Interviewer: The surface our nanobody covers is mostly beta strand, on a bacterial helix-turn-helix transcriptional regulator.

The target sequence is MNKNENQKVEYFVISKVAQMTNLHPQTLRYYERMGILKPSRSLGNIRLYSKQDVERVRQIKALTQDMGVNLAGVEIILRLTEQIEDIQNRWEKEREKLRNRIKDLETRISKGGAILL

The starting binder is QVQLQESGGGLVQAGGSLRLSCTTSGRTSGIETMSWFRQAPGEEREFVGAIRLKDGSTDYADSVKGRFTISRDNAKNTFYLQMNSLKTEDTAVYYCAAIEPVDGSGERIIIYWGQGTQVTVSS

Co-folded model of the target and the binder:
Amino acid sequence: MNKNENQKVEYFVISKVAQMTNLHPQTLRYYERMGILKPSRSLGNIRLYSKQDVERVRQIKALTQDMGVNLAGVEIILRLTEQIEDIQNRWEKEREKLRNRIKDLETRISKGGAILL
Amino acid sequence: QVQLQESGGGLVQAGGSLRLSCTTSGRTSGIETMSWFRQAPGEEREFVGAIRLKDGSTDYADSVKGRFTISRDNAKNTFYLQMNSLKTEDTAVYYCAAIEPVDGSGERIIIYWGQGTQVTVSS
């Protein structure tokens, strides 16, 4: 039996994203055309932006308009940022596993070594 | 919240046909559109087609027009995707989706995603 609850995801249309990010809709279409933004499409070929897509738009805007990075550089920076986040997440999971191992071993030593506290 | 369950996926030869089902239950008020999407490995989720609940009108992606048909059976609370003249490029996980506007503006929507059913088209 599958889960009792299906995944629920909120999306925004291009006009709303343009408003939220203070960009023209044509700029958002340009980002998509250049491959640095990949919104979903739905009924009537309408672009649907997730919250993650909106955050990506904000990052592209900051890199281009505030820092003067060209779009090729934006793509590389965003890809590297995602790789760094993936590495950090994997390290945090490994640290948690090792922390749990140490705690388990400490418990066994305390019980088996007759340490009185 | 609406509950969605897909079924009917499987292996089929190119040129063949397959019918997918999406059974709905739970709260369906507020759902305006039922839709099918698909996702091939390494690709983004792609719109396939939709049916509006109010008037039954349908719309399809260009890649499937004339080959795929969406229909409904209100008595069974079930939506179907009839896939004909299947091609190897139709191979993907197919998702049923229920689409609910957040407010009356049309600028924000919620999509409830099914778990997906695998369709594999062999040559």

How do they meet?

Designer: The binder's CDR3 loop and the framework residue after it, E107 through W113, form backbone hydrogen bonds along the target from N6 to V13, like an added strand in a sheet. Binder F37, F47 and D59 cover a patch at target S42 and L43. Numbering is sequential along each chain, with no antibody scheme. Structures and outcomes alike come from a computed assessment of the interface, not from measurement.

Interviewer: Is I111->Y, in CDR3, likely to gain or lose affinity?

Designer: Likely to lose it. Binder I111 pairs with the backbone of target V9 and rests against Y11. With tyrosine, the binder cannot be placed reliably, so a poor fit for the larger, more polar side chain is only an inference.

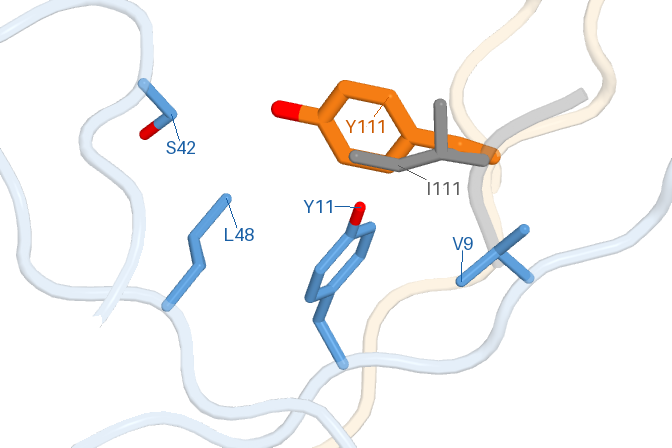
I111->Y near target V9, Y11, S42 and L48, with the old side chain gray, the new one orange and target residues blue. The close-ups each come from a single predicted structure, whose polar contacts are dashed; a bond that most other predictions lack is treated as absent in the text.

Interviewer: What does I111->F do to complex formation?

Designer: It is predicted to be disfavored. Phenylalanine keeps the isoleucine's contacts and reaches target L48, but binder I109 loses L48, and binder W113 loses its hydrogen bond to target Y11. The ring may crowd its neighbors in this setting.

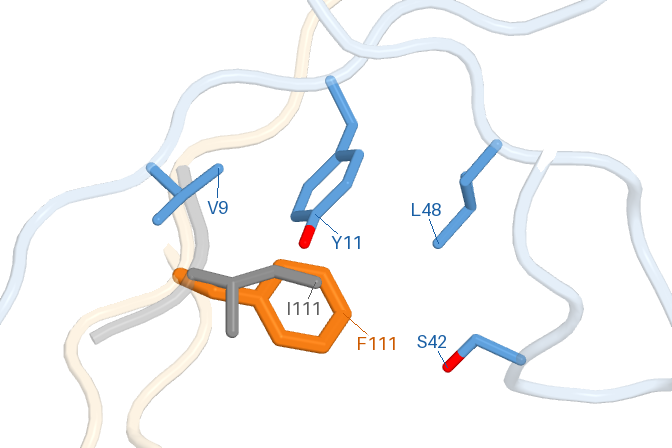
I111->F beside target V9, Y11, S42 and L48.

Interviewer: True or false: D103->G/R108->H, both in CDR3, would boost affinity.

Designer: False; predicted affinity goes down. Binder D103 has no stable partner, whereas R108 forms a salt bridge with target E10 and lies against F12. The variant has no dependable binding arrangement. Losing the charge pair is a plausible cause, though the two mutations are not separated.

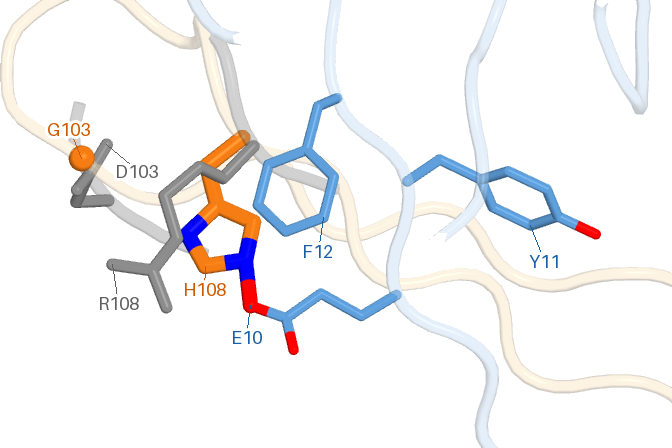
D103->G/R108->H with target E10, Y11 and F12.

Interviewer: Will A50->G, in CDR2, let the binder engage more strongly?

Designer: Yes, more strongly in the prediction, and it becomes the running best. Both alanine and glycine only graze target L43, but binder F47 now reaches target R41. Removing a methyl group may let this face settle closer.

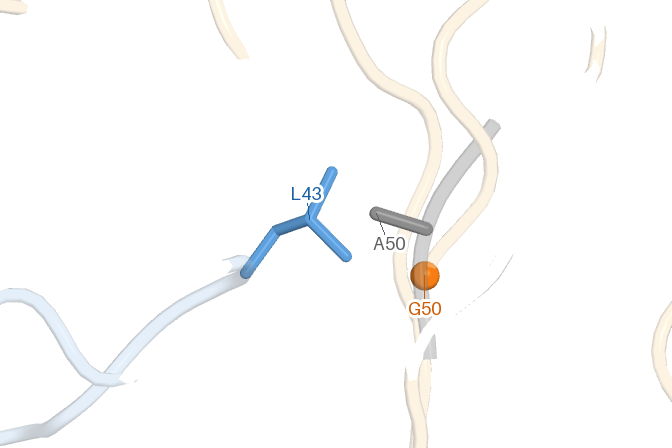
A50->G next to target L43.

Interviewer: Would you expect a gain or a loss from I110->F, in CDR3?

Designer: Neither; predicted affinity holds, and isoleucine stays. The ring keeps the contact with target K8 and adds E10. Meanwhile binder T33 and R52 lose target L43, and binder F47 loses target R41, which may offset the addition.

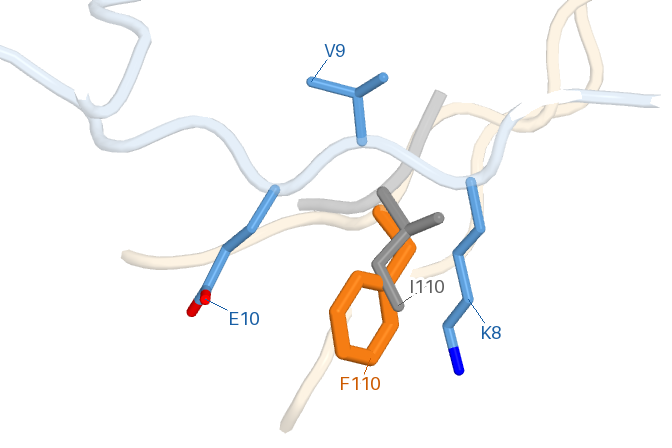
I110->F alongside target K8, V9 and E10.

Interviewer: Predict how V102->Y, also in CDR3, affects complex formation.

Designer: It is predicted to be unaffected, so valine stays. Tyrosine lies against target E10, which valine only skims, but binder E107 loses a hydrogen bond to target S15.

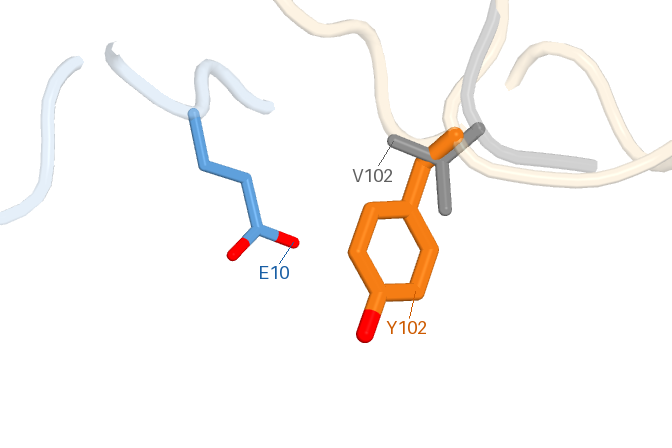
V102->Y near target E10.

Interviewer: True or false: E107->I would raise affinity.

Designer: False; modelled affinity falls sharply, and no reliable complex emerges. At one end of the paired strand, binder E107 bonds to the backbone of target V13, touches V13 and K16, and hydrogen bonds to S15. An acidic side chain probably suits that serine and positively charged lysine in a way a hydrocarbon cannot.

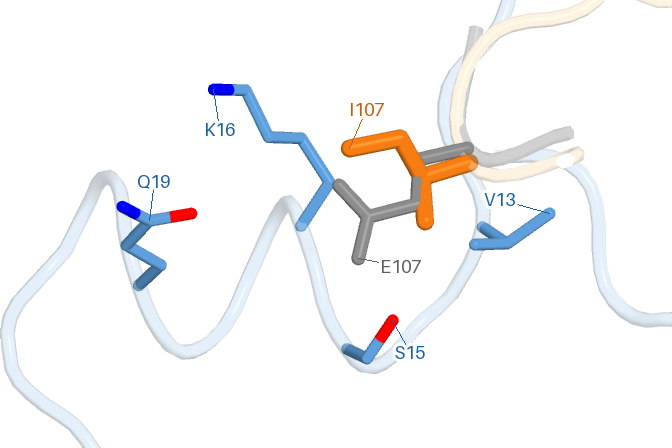
E107->I with target V13, S15, K16 and Q19.

Interviewer: Will S29->F, in CDR1, make the binder hold more strongly?

Designer: No, it is expected to bind about as strongly, and it is not kept. Neither side chain makes lasting contact with the target, so the ring apparently has nothing to grip.

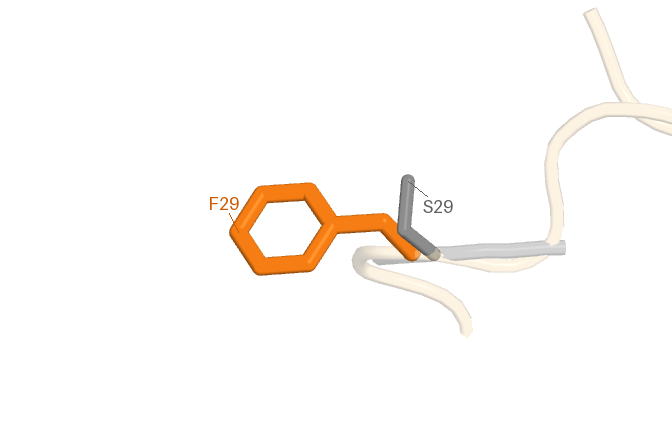
S29->F, with no target residue close enough to draw.

Interviewer: Is V102->H likely to gain or lose affinity?

Designer: Likely neither; computed affinity holds, and valine remains. Histidine, like valine, hardly reaches target E10, and the hydrogen bond from binder E107 to target S15 drops out. That bond alone seems dispensable.

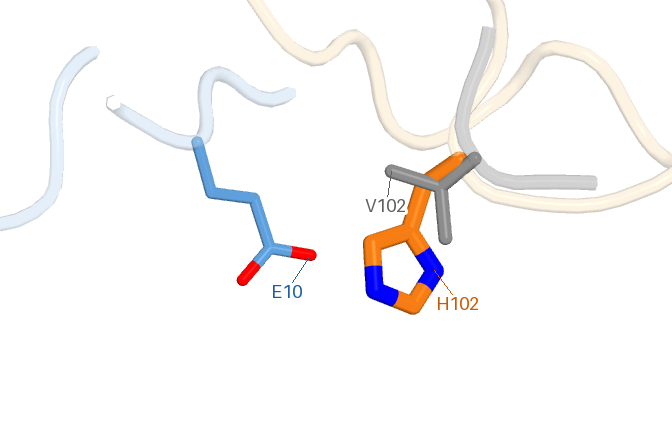
V102->H beside target E10.

Interviewer: What is the prediction for complex formation with R108->W?

Designer: It is predicted to be strongly disfavored, with no trustworthy placement of the binder. Tryptophan could in principle cover target F12 as arginine does, but it cannot form the salt bridge to E10. Together with the earlier histidine variant, this suggests the position needs a long, positively charged side chain.

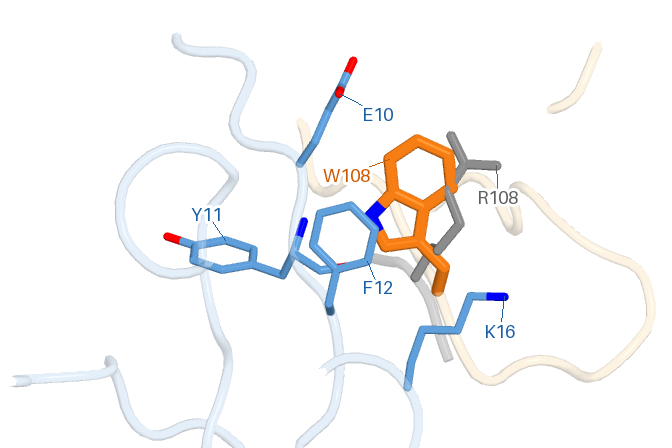
R108->W among target E10, Y11, F12 and K16.

Interviewer: True or false: G106->P, just before the paired strand, would boost affinity.

Designer: False; predicted affinity stays level, and glycine is retained. Its faint contact with target V13 disappears, as does the hydrogen bond from binder W113 to target Y11. The loop seems to tolerate proline's stiffness without profiting from it.

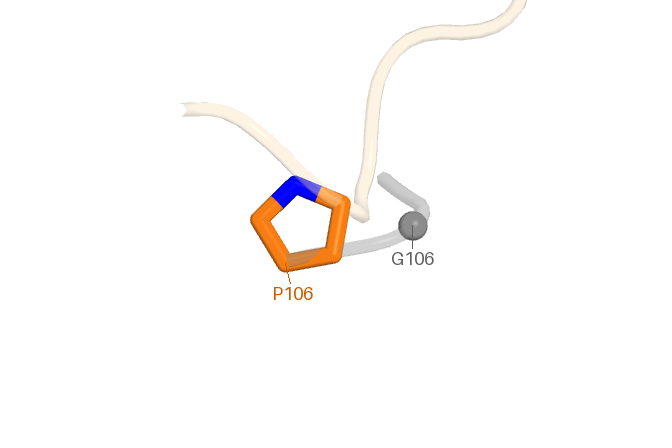
G106->P, with no target residue near enough to show.

Interviewer: Will I109->L/I111->F let the binder engage more strongly?

Designer: Yes, stronger binding is predicted, and both join A50->G in the running best. The backbone bonds to target Y11 and V9 persist. Binder position 109 gives up its packing against target Y11 and L48, while F111 keeps Y11 and picks up L48. Binder W113 loses its hydrogen bond to target Y11.

Interviewer: How does that square with I111->F alone?

Designer: Leucine branches farther from the backbone than isoleucine and may leave room for the ring. But there is no variant with only I109->L, and A50->G is now present too, so neither mutation can take the credit.

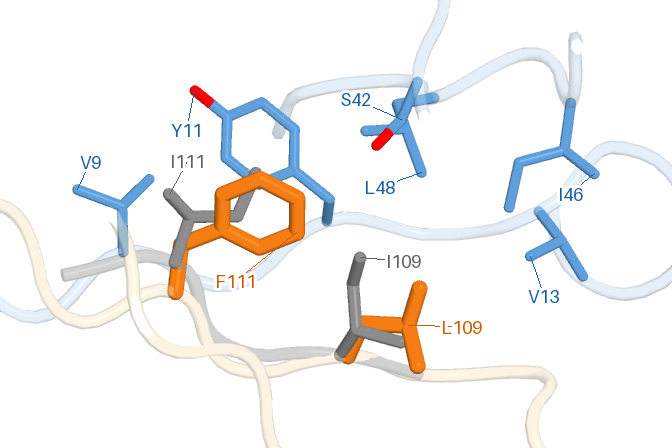
I109->L/I111->F with target V9, Y11, V13, S42, I46 and L48.

Interviewer: Should I99->V, early in CDR3, gain or lose affinity?

Designer: It is predicted to gain, and it joins the running best. Isoleucine just brushes target S42, and valine makes no steady contact. Binder F37 gains contact with target S42, while binder D59 loses target L43. The smaller side chain may let the framework seat better.

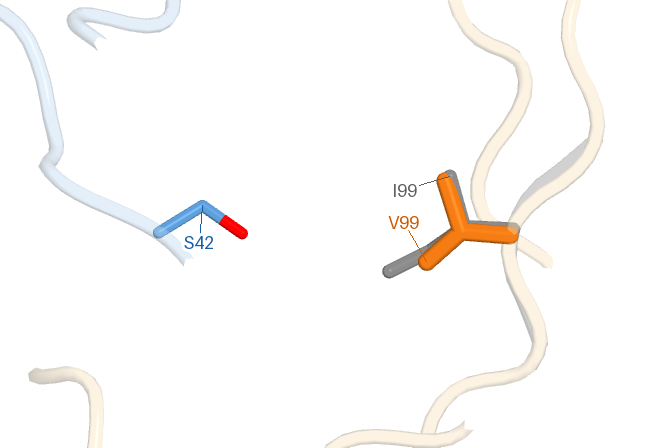
I99->V near target S42.

Interviewer: How would L109->H affect complex formation?

Designer: It is predicted to be heavily disfavored. The backbone bond to target Y11 survives, but binder E107 loses its bond to target S15, and binder R108 loses contact with target K16. Those changes hardly explain so large a drop. Perhaps polar histidine sits poorly near the largely hydrophobic target Y11, V13 and L48.

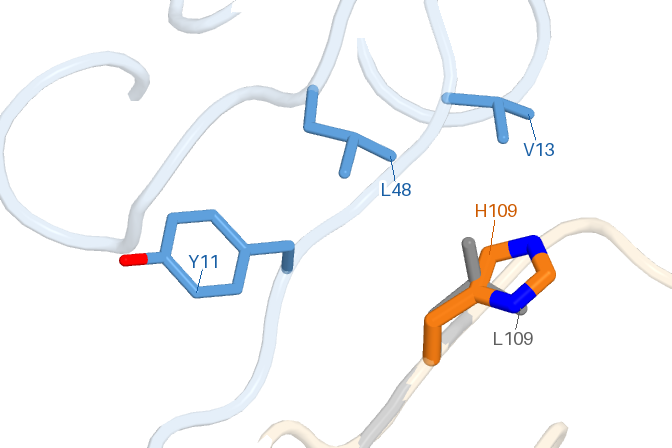
L109->H beside target Y11, V13 and L48.

Interviewer: True or false: L109->G would improve affinity.

Designer: False; computed affinity drops steeply, and the binder's position becomes uncertain. Leucine's listed contact is a backbone bond to target Y11, which glycine could also make, so the side chain seems to matter in its own right. It may steady the strand or shield the neighboring surface from water.

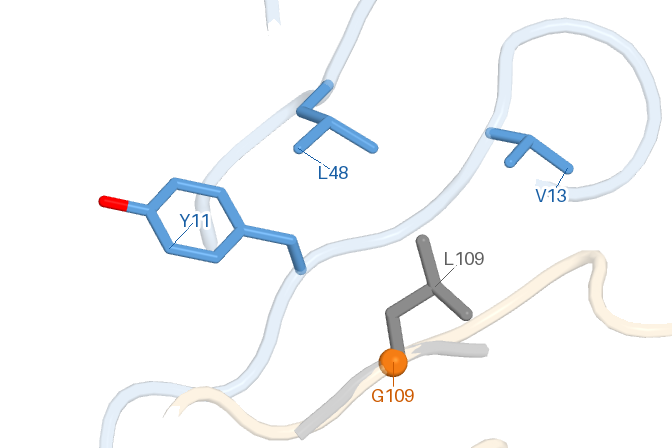
L109->G with target Y11, V13 and L48.

Interviewer: Will V102->L/I110->L give stronger engagement?

Designer: No, about the same strength is expected, and neither is kept. Binder L102 makes fuller contact with target E10, and L110 adds target V9 to K8. Elsewhere, target N6 loses a hydrogen bond from binder Q1 and packing from binder L4, possibly cancelling those gains.

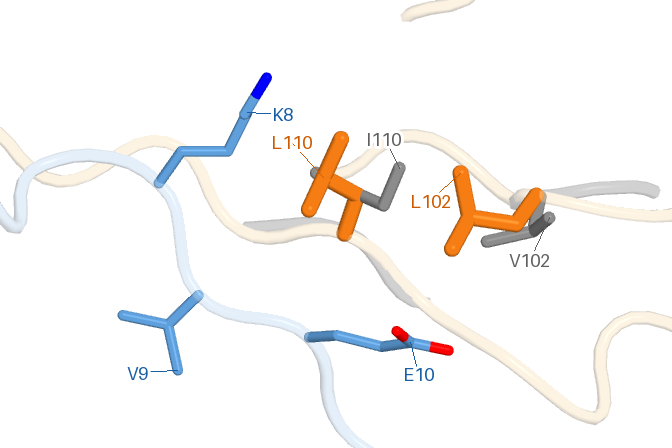
V102->L/I110->L alongside target K8, V9 and E10.

Interviewer: Is D55->S/I110->L likely to gain or lose affinity?

Designer: Likely neither; modelled affinity holds, and the running best stands. Binder position 55, in CDR2, has no regular target partner with either residue. Binder L110 keeps target K8 and adds E10.

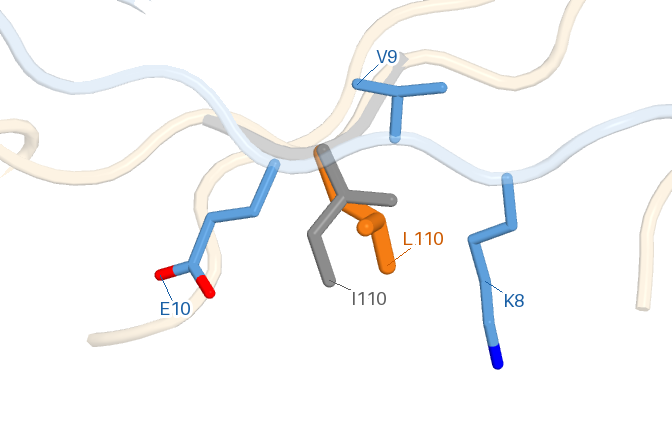
The I110->L mutation of this pair, near target K8, V9 and E10.

Interviewer: What does I110->L alone do to complex formation?

Designer: It is predicted to leave it unaffected, so isoleucine stays. Leucine again touches target E10 as well as K8, and binder V102 now meets E10 too. Extra contact here does not translate into better predicted binding.

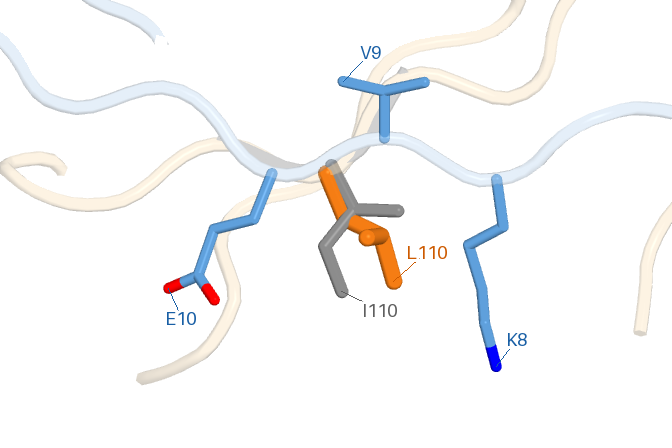
I110->L beside target K8, V9 and E10.

Interviewer: Which design is best overall?

Designer: The one carrying A50->G/I99->V/I109->L/I111->F. It is predicted to bind far better than the start, with moderate confidence in the modelled interface.

Its sequence is QVQLQESGGGLVQAGGSLRLSCTTSGRTSGIETMSWFRQAPGEEREFVGGIRLKDGSTDYADSVKGRFTISRDNAKNTFYLQMNSLKTEDTAVYYCAAVEPVDGSGERLIFYWGQGTQVTVSS

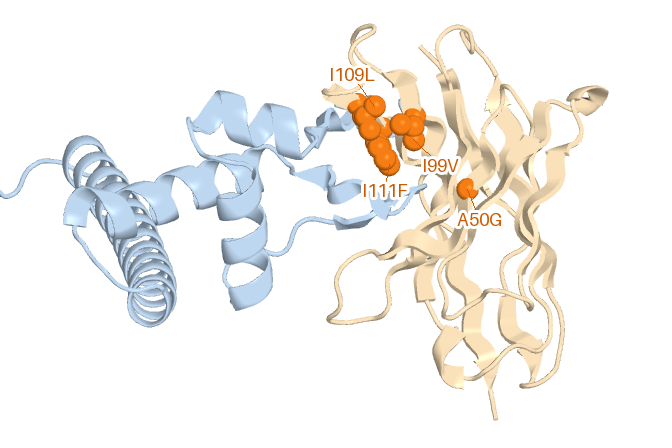
The whole final complex, with the target pale blue, the binder pale orange and side chains that differ from the start as orange spheres.

Interviewer: So what does this target want from a binder?

Designer: The predictions favor a strand, binder positions 107 to 113, that pairs its backbone with the target from N6 to V13. Along it they favor glutamate at 107, near target S15 and K16, and arginine at 108, against target E10 and F12. Position 109 does best with an aliphatic side chain, and leucine there together with phenylalanine at 111 is the preferred combination, with the ring covering target Y11 and L48.

Binder T33, F37, F47 and R52 cover the patch at target S42 and L43, where the predictions favor smaller neighbors, glycine at 50 and valine at 99.

They argue against trading the charges at 107 or 108 for hydrophobic side chains, against histidine or glycine at 109, and against an aromatic residue at 111 as a lone change to the starting binder. The substitutions at binder positions 29, 55, 102, 106 and 110 appear tolerated but bring no predicted gain, even when they add contacts.